The surface of Vasohibin 1 covered here is made mostly of loops, including the proline-rich start of the chain, and is bordered by a stretch of helix bearing charged side chains. An 87-residue minibinder lies against it, using its first helix and the loop that precedes it. All the structures and all the effects on binding described here come from a prediction model, not from laboratory experiments.

The target sequence is: PQIPIPSVPTFQPSTPVPERLEAVQRYIRELQYNHTGTQFFEIKKSRPLTGLMDLAKEMTKEALPIKCLEAVILGIYLTNSMTTLERFPISFKTYFSGNYFRHIVLGVNFGGRYGALGMSRREDLMYKAPAFRTLSELVLDYEAAYSRCWHVLKKVKLGQCVSHDPHSVEQIEWKHSVLDVERLGREDFRKELERHARDMRLKIGKGTGPPSPTKDRKKDVSSPQRNQSSPHRRNSRGERRPSGEKKPSEPKAMPDLNGYQIRV

The starting binder is: MIFTFDFSKGDKLSRSDKRAIARYLNRFAEILERGGDYSSDDLEALRDMYRFVSSLLKNSGDKLSDEQFYFLNDYLSRIKEILRENQ

In silico complex, binder last:
């Protein structure tokens, strides 16, 4: 007896993008979270987009259980036709009880509102409807979700917007911004997130202009100074909290927990 | 614990076979992850997996690599022990 293959979602032109995202997320859930500890698909993040999209197509044919990175690749593949939707990876590094954990979701922006597609054991670490007004609000929602399972968020890595062309030879930029949450402090963390959002808007504007030489998109290597120009340096008065001595993350009073309750 | 089921080497399994194996192994892993109180639904799922893997080994064992064959036999033993202990 054959096991049914989840149906790859297809959309009428009139279907609103938020409904399409819900359908994509349902498809990802139907593939099931991979509990085996065995990764069924080898993903080399440095492959050209076209190669990653070929792998995504294969994932839909194999219909094997997946983890968070597979879900990001599938999410890109399944949303390429949604040209009014921007997609960018968001990676998290967290700490709990002596161990570090990694996770990744596919951030999305539709109409200036942020959300995400993803796969996790935990519902609050995967899908977010595109309702957040800022990138900071989206990322802080994940931080809150991590706090509910006693994980401390240590780093956030944000990629650039991914091309909608499934045949692009470009690589995904996974680490356009690498943010050390503890070293930045709360205000600077938010400011860096909003700077990343501006960087994405700037790239989109260049990519939607007239066809132009590749130099127009030149790496914005000089943009780092934007961060140092923040007025938030009002803290120059030495009101700097001893960031180097950041208070340890205070867990709530912890009950005896089994591994299932804390798994991410 | 221990052996990783590898679909990438030396087997003659169809896509459908690989999917069935992967899904049953995943369901087994999920059941174990929740801990040792097995519901009647869990035990039914384990019986289904036992039947599937037994049939696969009997009817299609020659399509498996040696590592895959050994791995699935170990899984059968683990399932059988759980079912016996939870009668």
């Amino acid at each position: 007896p054959q096991i049914p293959i989840p149906s790859v979602p297809t959309f009428q032109p009139s279907t609103p993008v938020p409904e399409r995202l819900e359908a994509v997320q349902r498809y990802i859930r139907e593939l099931q979270y991979n509990h085996t500890g065995t990764q069924f698909f080898e993903i080399k993040k440095s492959r050209p987009l076209t190669g990653l999209m070929d792998l995504a197509k294969e994932m839909t044919k194999e219909a094997l259980p997946i983890k968070c990175l597979e879900a990001v690749i599938l999410g890109i593949y399944l949303t390429n036709s949604m040209t009014t939707l921007e997609r960018f990876p968001i990676s998290f590094k967290t700490y709990f009880s002596g161990n570090y954990f990694r996770h990744i979701v596919l951030g999305v922006n539709f109409g200036g509102r942020y959300g995400a597609l993803g796969m996790s054991r935990r519902e609050d670490l995967m899908y977010k409807a595109p309702a957040f007004r800022t990138l900071s609000e989206l990322v802080l929602d994940y931080e809150a979700a991590y706090s509910r399972c006693w994980h401390v968020l240590k780093k956030v890595k944000l990629g650039q917007c991914v091309s909608h062309d499934p045949h692009s030879v470009e690589q995904i930029e996974w680490k356009h911004s690498v943010l050390d949450v503890e070293r930045l402090g709360r205000e600077d963390f938010r400011k860096e997130l909003e700077r990343h959002a501006r960087d994405m808007r700037l790239k989109i504007g260049k990519g939607t202009g007239p066809p132009s030489p590749t130099k127009d998109r030149k790496k914005d290597v000089s943009s780092p100074q934007r961060n140092q120009s923040s007025p938030h340096r009002r803290n120059s008065r030495g009101e700097r909290r001893p960031s180097g001595e950041k208070k340890p993350s205070e867990p709530k009073a912890m009950p005896d927990l089994n591994g299932y309750q804390i798994r991410v | 614990m221990i052996f990783t089921f590898d679909f990438s080497k030396g087997d003659k399994l169809s896509r459908s076979d690989k999917r069935a194996i992967a899904r049953y192994l995943n369901r087994f892993a999920e059941i174990l992850e929740r801990g040792g109180d097995y519901s009647s639904d869990d035990l039914e799922a384990l019986r289904d997996m036992y039947r599937f893997v037994s049939s696969l080994l009997k009817n299609s064992g020659d399509k498996l690599s040696d590592e895959q064959f050994y791995f699935l036999n170990d899984y059968l033993s683990r399932i059988k022990e759980i079912l016996r202990e939870n009668q």

At the outset, the binder's F7 and A22 rest against target F40, while its R15 and R19 meet the region around target E62. Farther along the helix, binder N26 hydrogen-bonds to the backbone of target Y33 and H35, and binder E33 pairs with target R121 and R263. Each variant is built from and compared with the reference, meaning the best design up to that point. Substitutions are always in the binder.

What happens with N to A at position 26 and E to R at position 33? The variant scores far below the reference, and the model cannot place it reliably on the target. Alanine lacks the amide that bonded to the target backbone, and arginine brings positive charge to a site facing target R121 and R263. Either could be responsible.

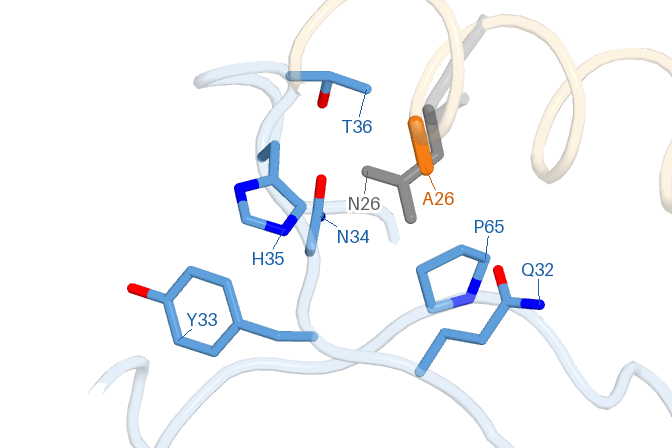
N to A at position 26, laid onto the earlier pose near target Y33, H35, T36 and P65, with the old side chain gray, the new one orange and target residues blue, as in all close-ups. Dashes in these pictures mark polar contacts in a single prediction; only those that persist from model to model count as bonds in the text.

How does the binder fare with D to R at position 6 and A to R at position 20? The calculation favors the pair, and this variant becomes the reference. Position 6, in the loop, makes no lasting contact either way. On the first helix, the longer R20 lies against target I3, which alanine only grazed, and binder F7 also gains contact with target L64. The extra packing may help, though the shift in overall charge could contribute too.

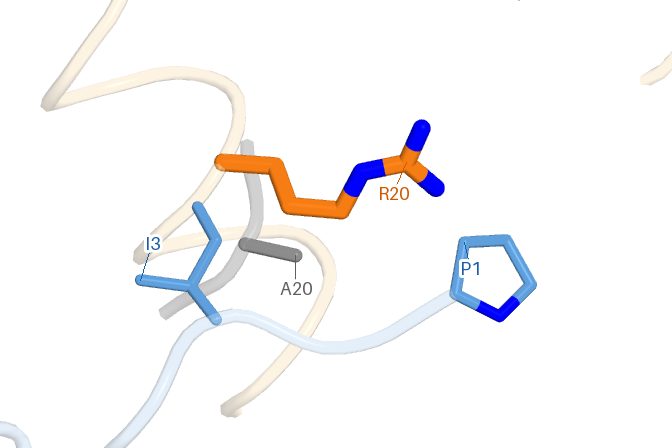
A to R at position 20, with target P1 and I3.

What about F to M at position 5 with R to K at position 20? This variant scores below the reference. The light contact of binder F5 with target T38 and F40 disappears, K20 leaves target I3, and binder F7 loses target L64. Packing thins at both sites, so neither substitution can be singled out.

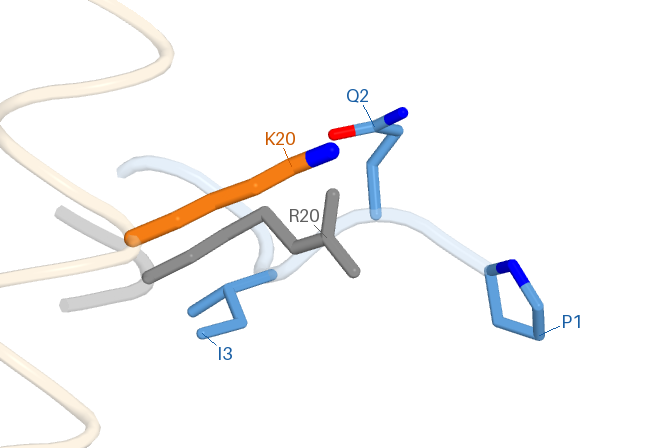
R to K at position 20, with target P1, Q2 and I3.

What follows from R to E at position 15 and R to Q at position 19? The calculation strongly disfavors them. Binder R15 formed salt bridges with target E58 and E62, whereas glutamate only brushes target K61. Binder Q19 keeps the hydrogen bonds to the backbone of target K61 and E62 but loses contact with A63 and L64. Placing an acid opposite an acidic patch is a likely part of the cost.

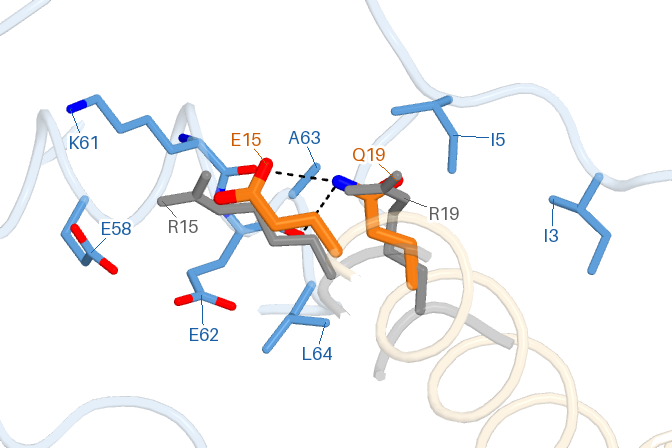
R to E at position 15 and R to Q at position 19, with target I5, E58, K61, E62 and L64.

And if F to R at position 3 accompanies R to K at position 20? The result is about level with the reference, which stays. Binder R3 gives up the contact with target T36 and the backbone hydrogen bond to T38, although binder T4 now leans on T38. This time K20 stays against target I3, so lysine can serve here, and the earlier decline may owe more to position 5.

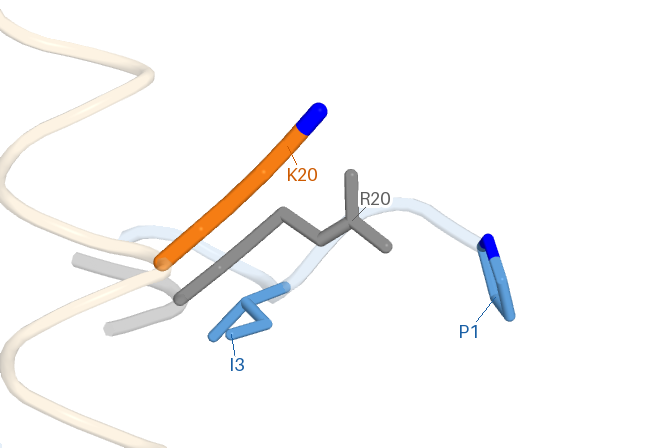
R to K at position 20, with target P1 and I3.

How does the model treat N to P at position 26 with E to D at position 30? The variant falls far below the reference. The binder adopts a different pose, with P26 grazing target Q32 and D30 hydrogen-bonding to it instead of resting on target H35. Proline cannot reproduce the asparagine's bonds to the target backbone and tends to distort a helix, which plausibly explains the move.

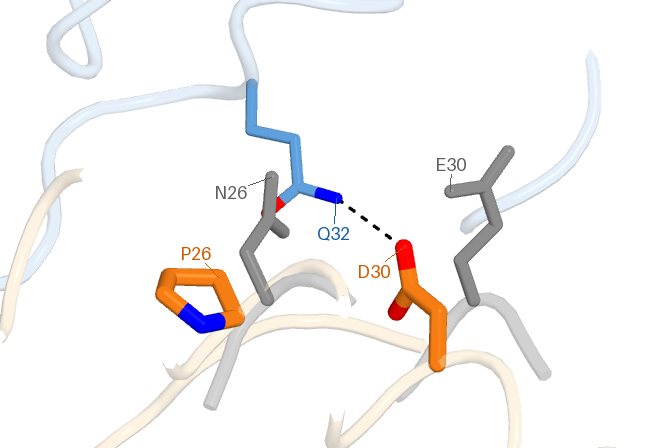
N to P at position 26 and E to D at position 30 near target Q32, with the old binder laid onto the new pose.

What comes of K to R at position 18 and R to I at position 23? Together they score above the reference, and both are carried forward. Binder K18 only skimmed target E62 and L64, but R18 forms a salt bridge with E62. Binder I23 loses target Q32 while keeping I3, a natural hydrophobic partner. Binder R19 also trades its bond to the backbone of target E62 for bonds to P4 and A63. Any of these changes may contribute.

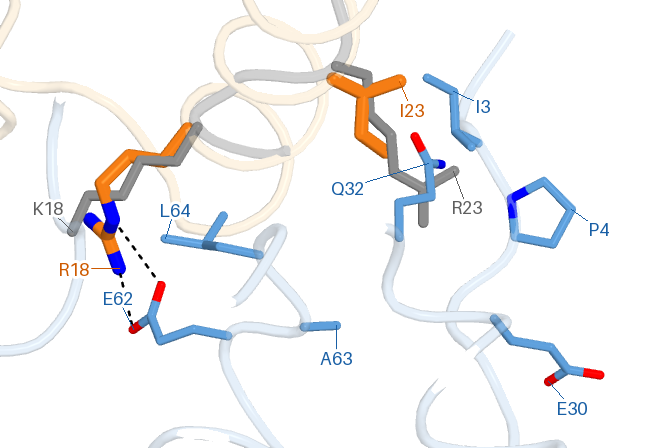
K to R at position 18 and R to I at position 23, with target I3, Q32, E62 and L64.

What is the effect of R to E at position 18 with E to D at position 33? The calculation disfavors this variant. Binder E18 loses the salt bridge to target E62, and nearby R15 loses its bridge to target E58. The shorter D33 still pairs with target R121 but lets go of H35 and R263. Both ends of the helix thus give up polar contacts, and the cost may be shared.

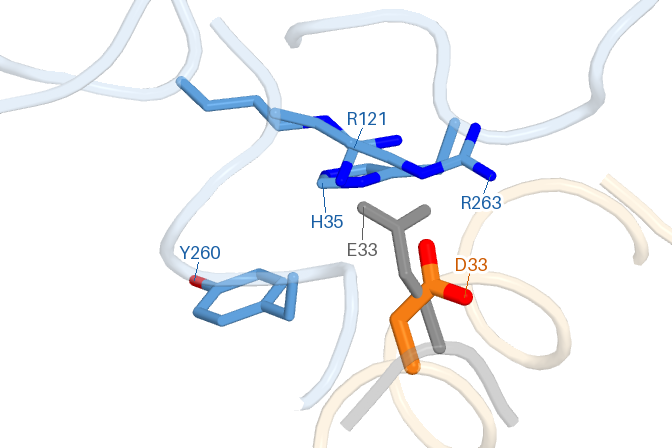
E to D at position 33, with target H35, R121, Y260 and R263.

Where do R to L at position 15 and R to E at position 34 leave the design? It scores below the reference. Binder L15 still touches target E62, but cannot form the salt bridges to E58 and E62. Position 34 loses only a glancing contact with target Y260, so the missing bridges, with no polar contact in their place, seem the likelier cause.

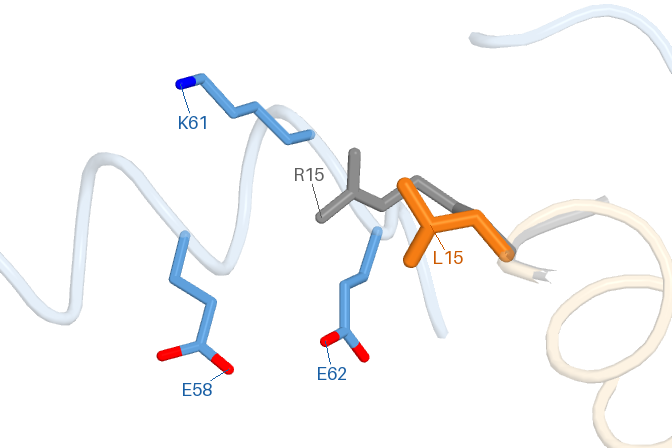
R to L at position 15, with target E58, K61 and E62.

What of T to V at position 4 and E to S at position 33? The pair is disfavored. Binder V4 sits more fully on target T38, but S33 retains none of the glutamate's contacts with target H35, R121 and R263, and the binder moves somewhat. Serine is probably too short, as well as uncharged, to hold this end of the helix.

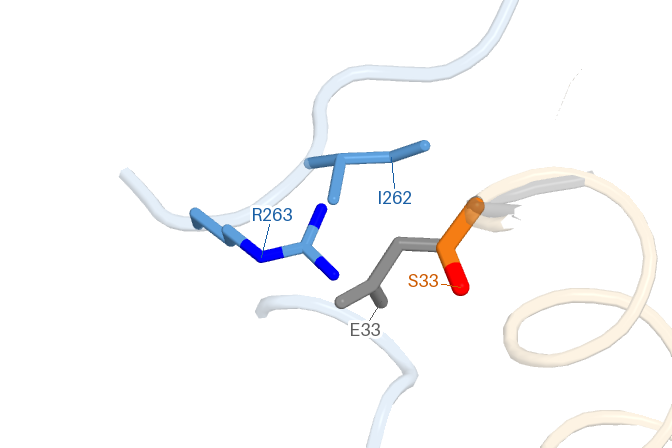
E to S at position 33 near target I262 and R263, with the old binder laid onto the new pose.

How does R to Y at position 15 fare with E to S at position 30? The calculation finds little difference, and the reference is retained. Tyrosine gives up the salt bridges but reaches target I5 and hydrogen-bonds to the backbone of target K61 and E62, which may compensate. Binder S30 still meets target H35. A positive charge at position 15 therefore appears replaceable.

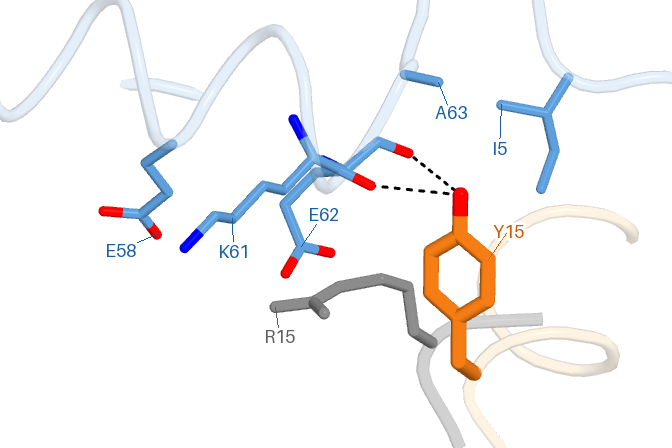
R to Y at position 15, with target I5, E58, K61 and E62.

What happens with S to Y at position 16 and I to W at position 23? The variant roughly ties with the reference and is not kept. Position 16 has no consistent partner before or after, and W23 rests on target I3 as isoleucine did. There seems to be room for a large ring here, with no evident reward.

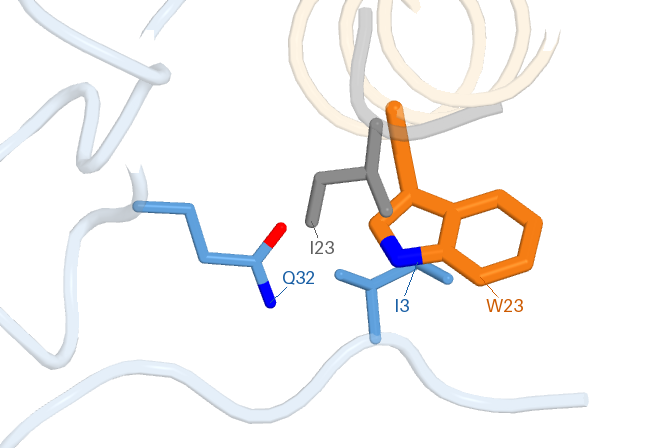
I to W at position 23, with target I3 and Q32.

How about R to W at position 15 with R to Y at position 19? This combination scores below the reference. Binder W15 replaces the salt bridges with contacts like those of tyrosine. Binder Y19 adds contact with target I3 and keeps the bond to the backbone of P4, but loses the one to A63. Removing both positive charges near the acidic patch may cost more than the rings return.

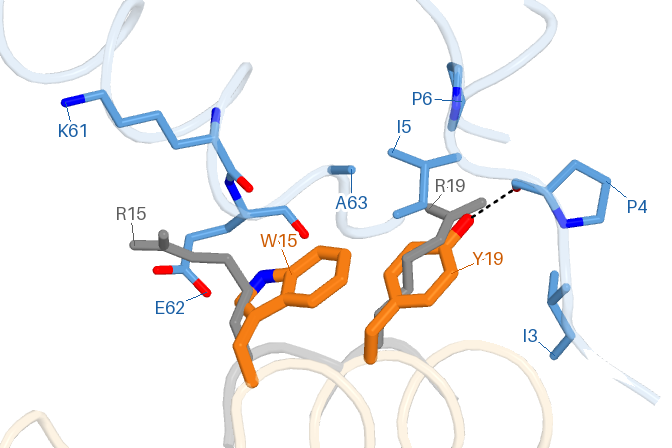
R to W at position 15 and R to Y at position 19, with target I3, P4, I5, E62 and A63.

What results from S to G at position 8 and F to S at position 71? The calculation favors this variant, making it the new reference. Neither position, in the loop and the third helix respectively, has a lasting target contact before or after. Binder F3 gains a main-chain hydrogen bond with target G37, while binder N26 loses touch with target T36. Glycine might let the loop settle differently, but the contacts do not establish a cause.

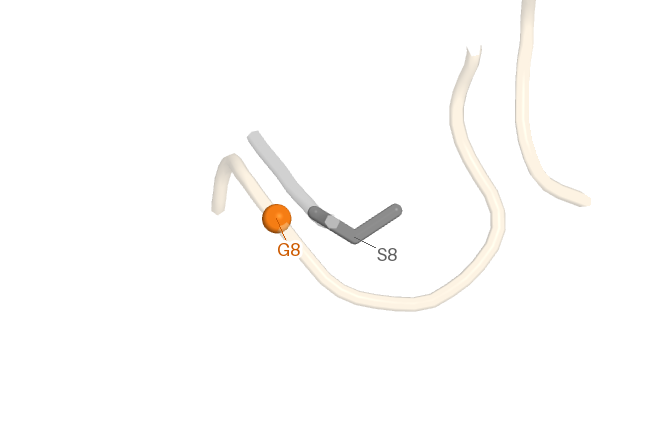
S to G at position 8, with no target residue close enough to be drawn.

What does F to K at position 7 do together with E to P at position 30? The variant lands far below the reference. Binder F7 covered target F40 and L64, whereas lysine only brushes target E62, and the backbone bonds from the binder's loop to target G37 and T38 vanish. Binder P30 still touches target H35, but binder E33 loses its hydrogen bond to that residue. Both the missing hydrophobic anchor and a proline in the helix are plausible causes.

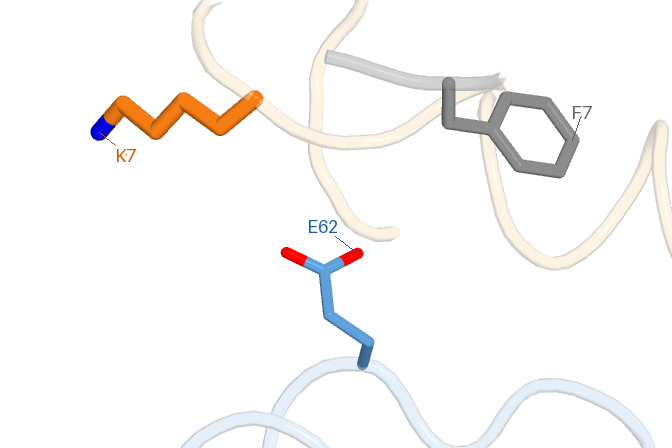
F to K at position 7 near target E62, with the old binder laid onto the new pose.

What about I to N at position 2 and G to E at position 36? The outcome is essentially unchanged, and the reference stands. Both are loop positions without a persistent target contact in either form, which fits the neutral result.

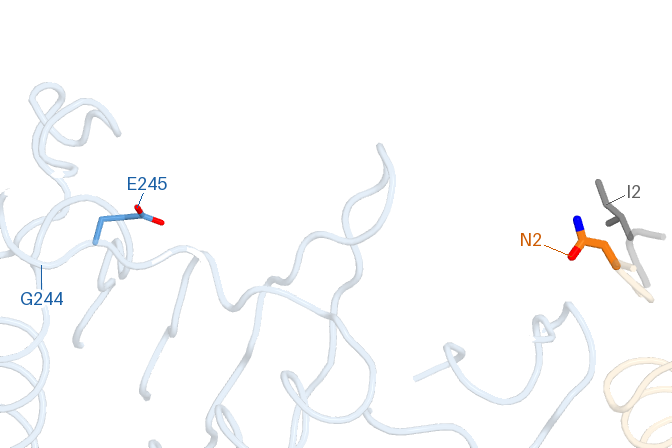
I to N at position 2, with target G244 and E245.

How does the design respond to A to Y at position 22 and R to S at position 34? It scores below the reference. Binder Y22 covers target F40 and L64, but binder F7 loses both, suggesting that the rings compete for one patch. Binder R15 also loses its bridge to target E58, and S34 drops the faint contact with target Y260.

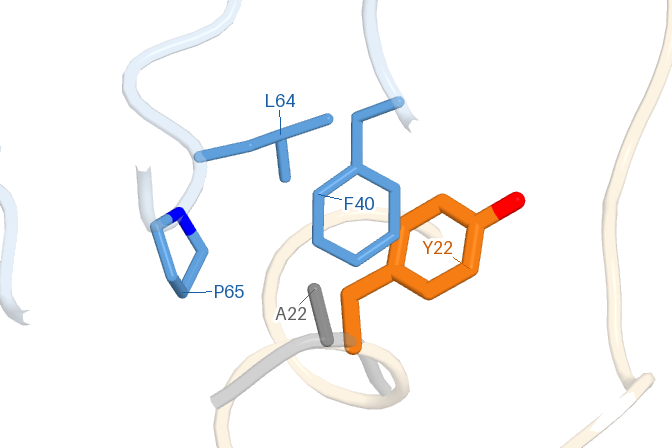
A to Y at position 22, with target F40, L64 and P65.

The best design overall carries D to R at position 6, S to G at position 8, K to R at position 18, A to R at position 20, R to I at position 23 and F to S at position 71. It scores far above the starting binder, and its interface is predicted with confidence.

Its sequence is: MIFTFRFGKGDKLSRSDRRRIAIYLNRFAEILERGGDYSSDDLEALRDMYRFVSSLLKNSGDKLSDEQFYSLNDYLSRIKEILRENQ

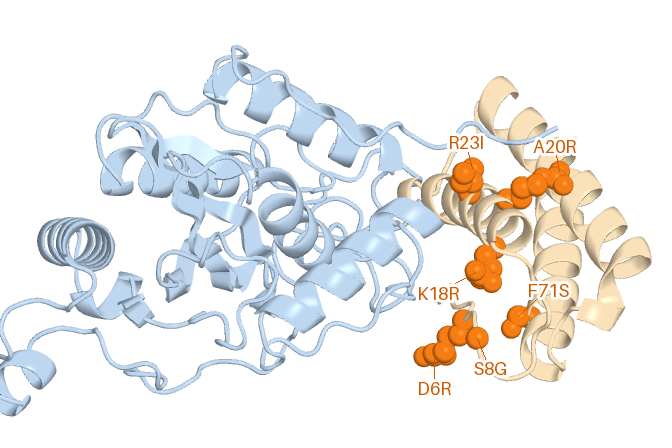
The whole final complex, with the target pale blue, the binder pale orange and side chains that differ from the start shown as orange spheres.

What does this target want from a binder? Since the substitutions came in pairs, individual preferences remain inferences. The predictions favor asparagine at position 26 to bond with the backbone of target Y33 and H35, and glutamate at position 33, long enough to reach target H35 and R121. They favor phenylalanine at position 7 over target F40 and L64, a small neighbor at position 22, and a loop whose backbone at positions 3 and 5 meets target G37 and T38.

Around target E58 and E62, the predictions favor arginines at binder positions 15 and 18, although tyrosine is tolerated at 15. Arginine at position 19 bonds to the target backbone, and a hydrophobic side chain at position 23 suits target I3. The choices to avoid, by these calculations, are acids facing the acidic patch, prolines in the contact helix, a short or positive side chain at position 33, and bulk that crowds binder F7.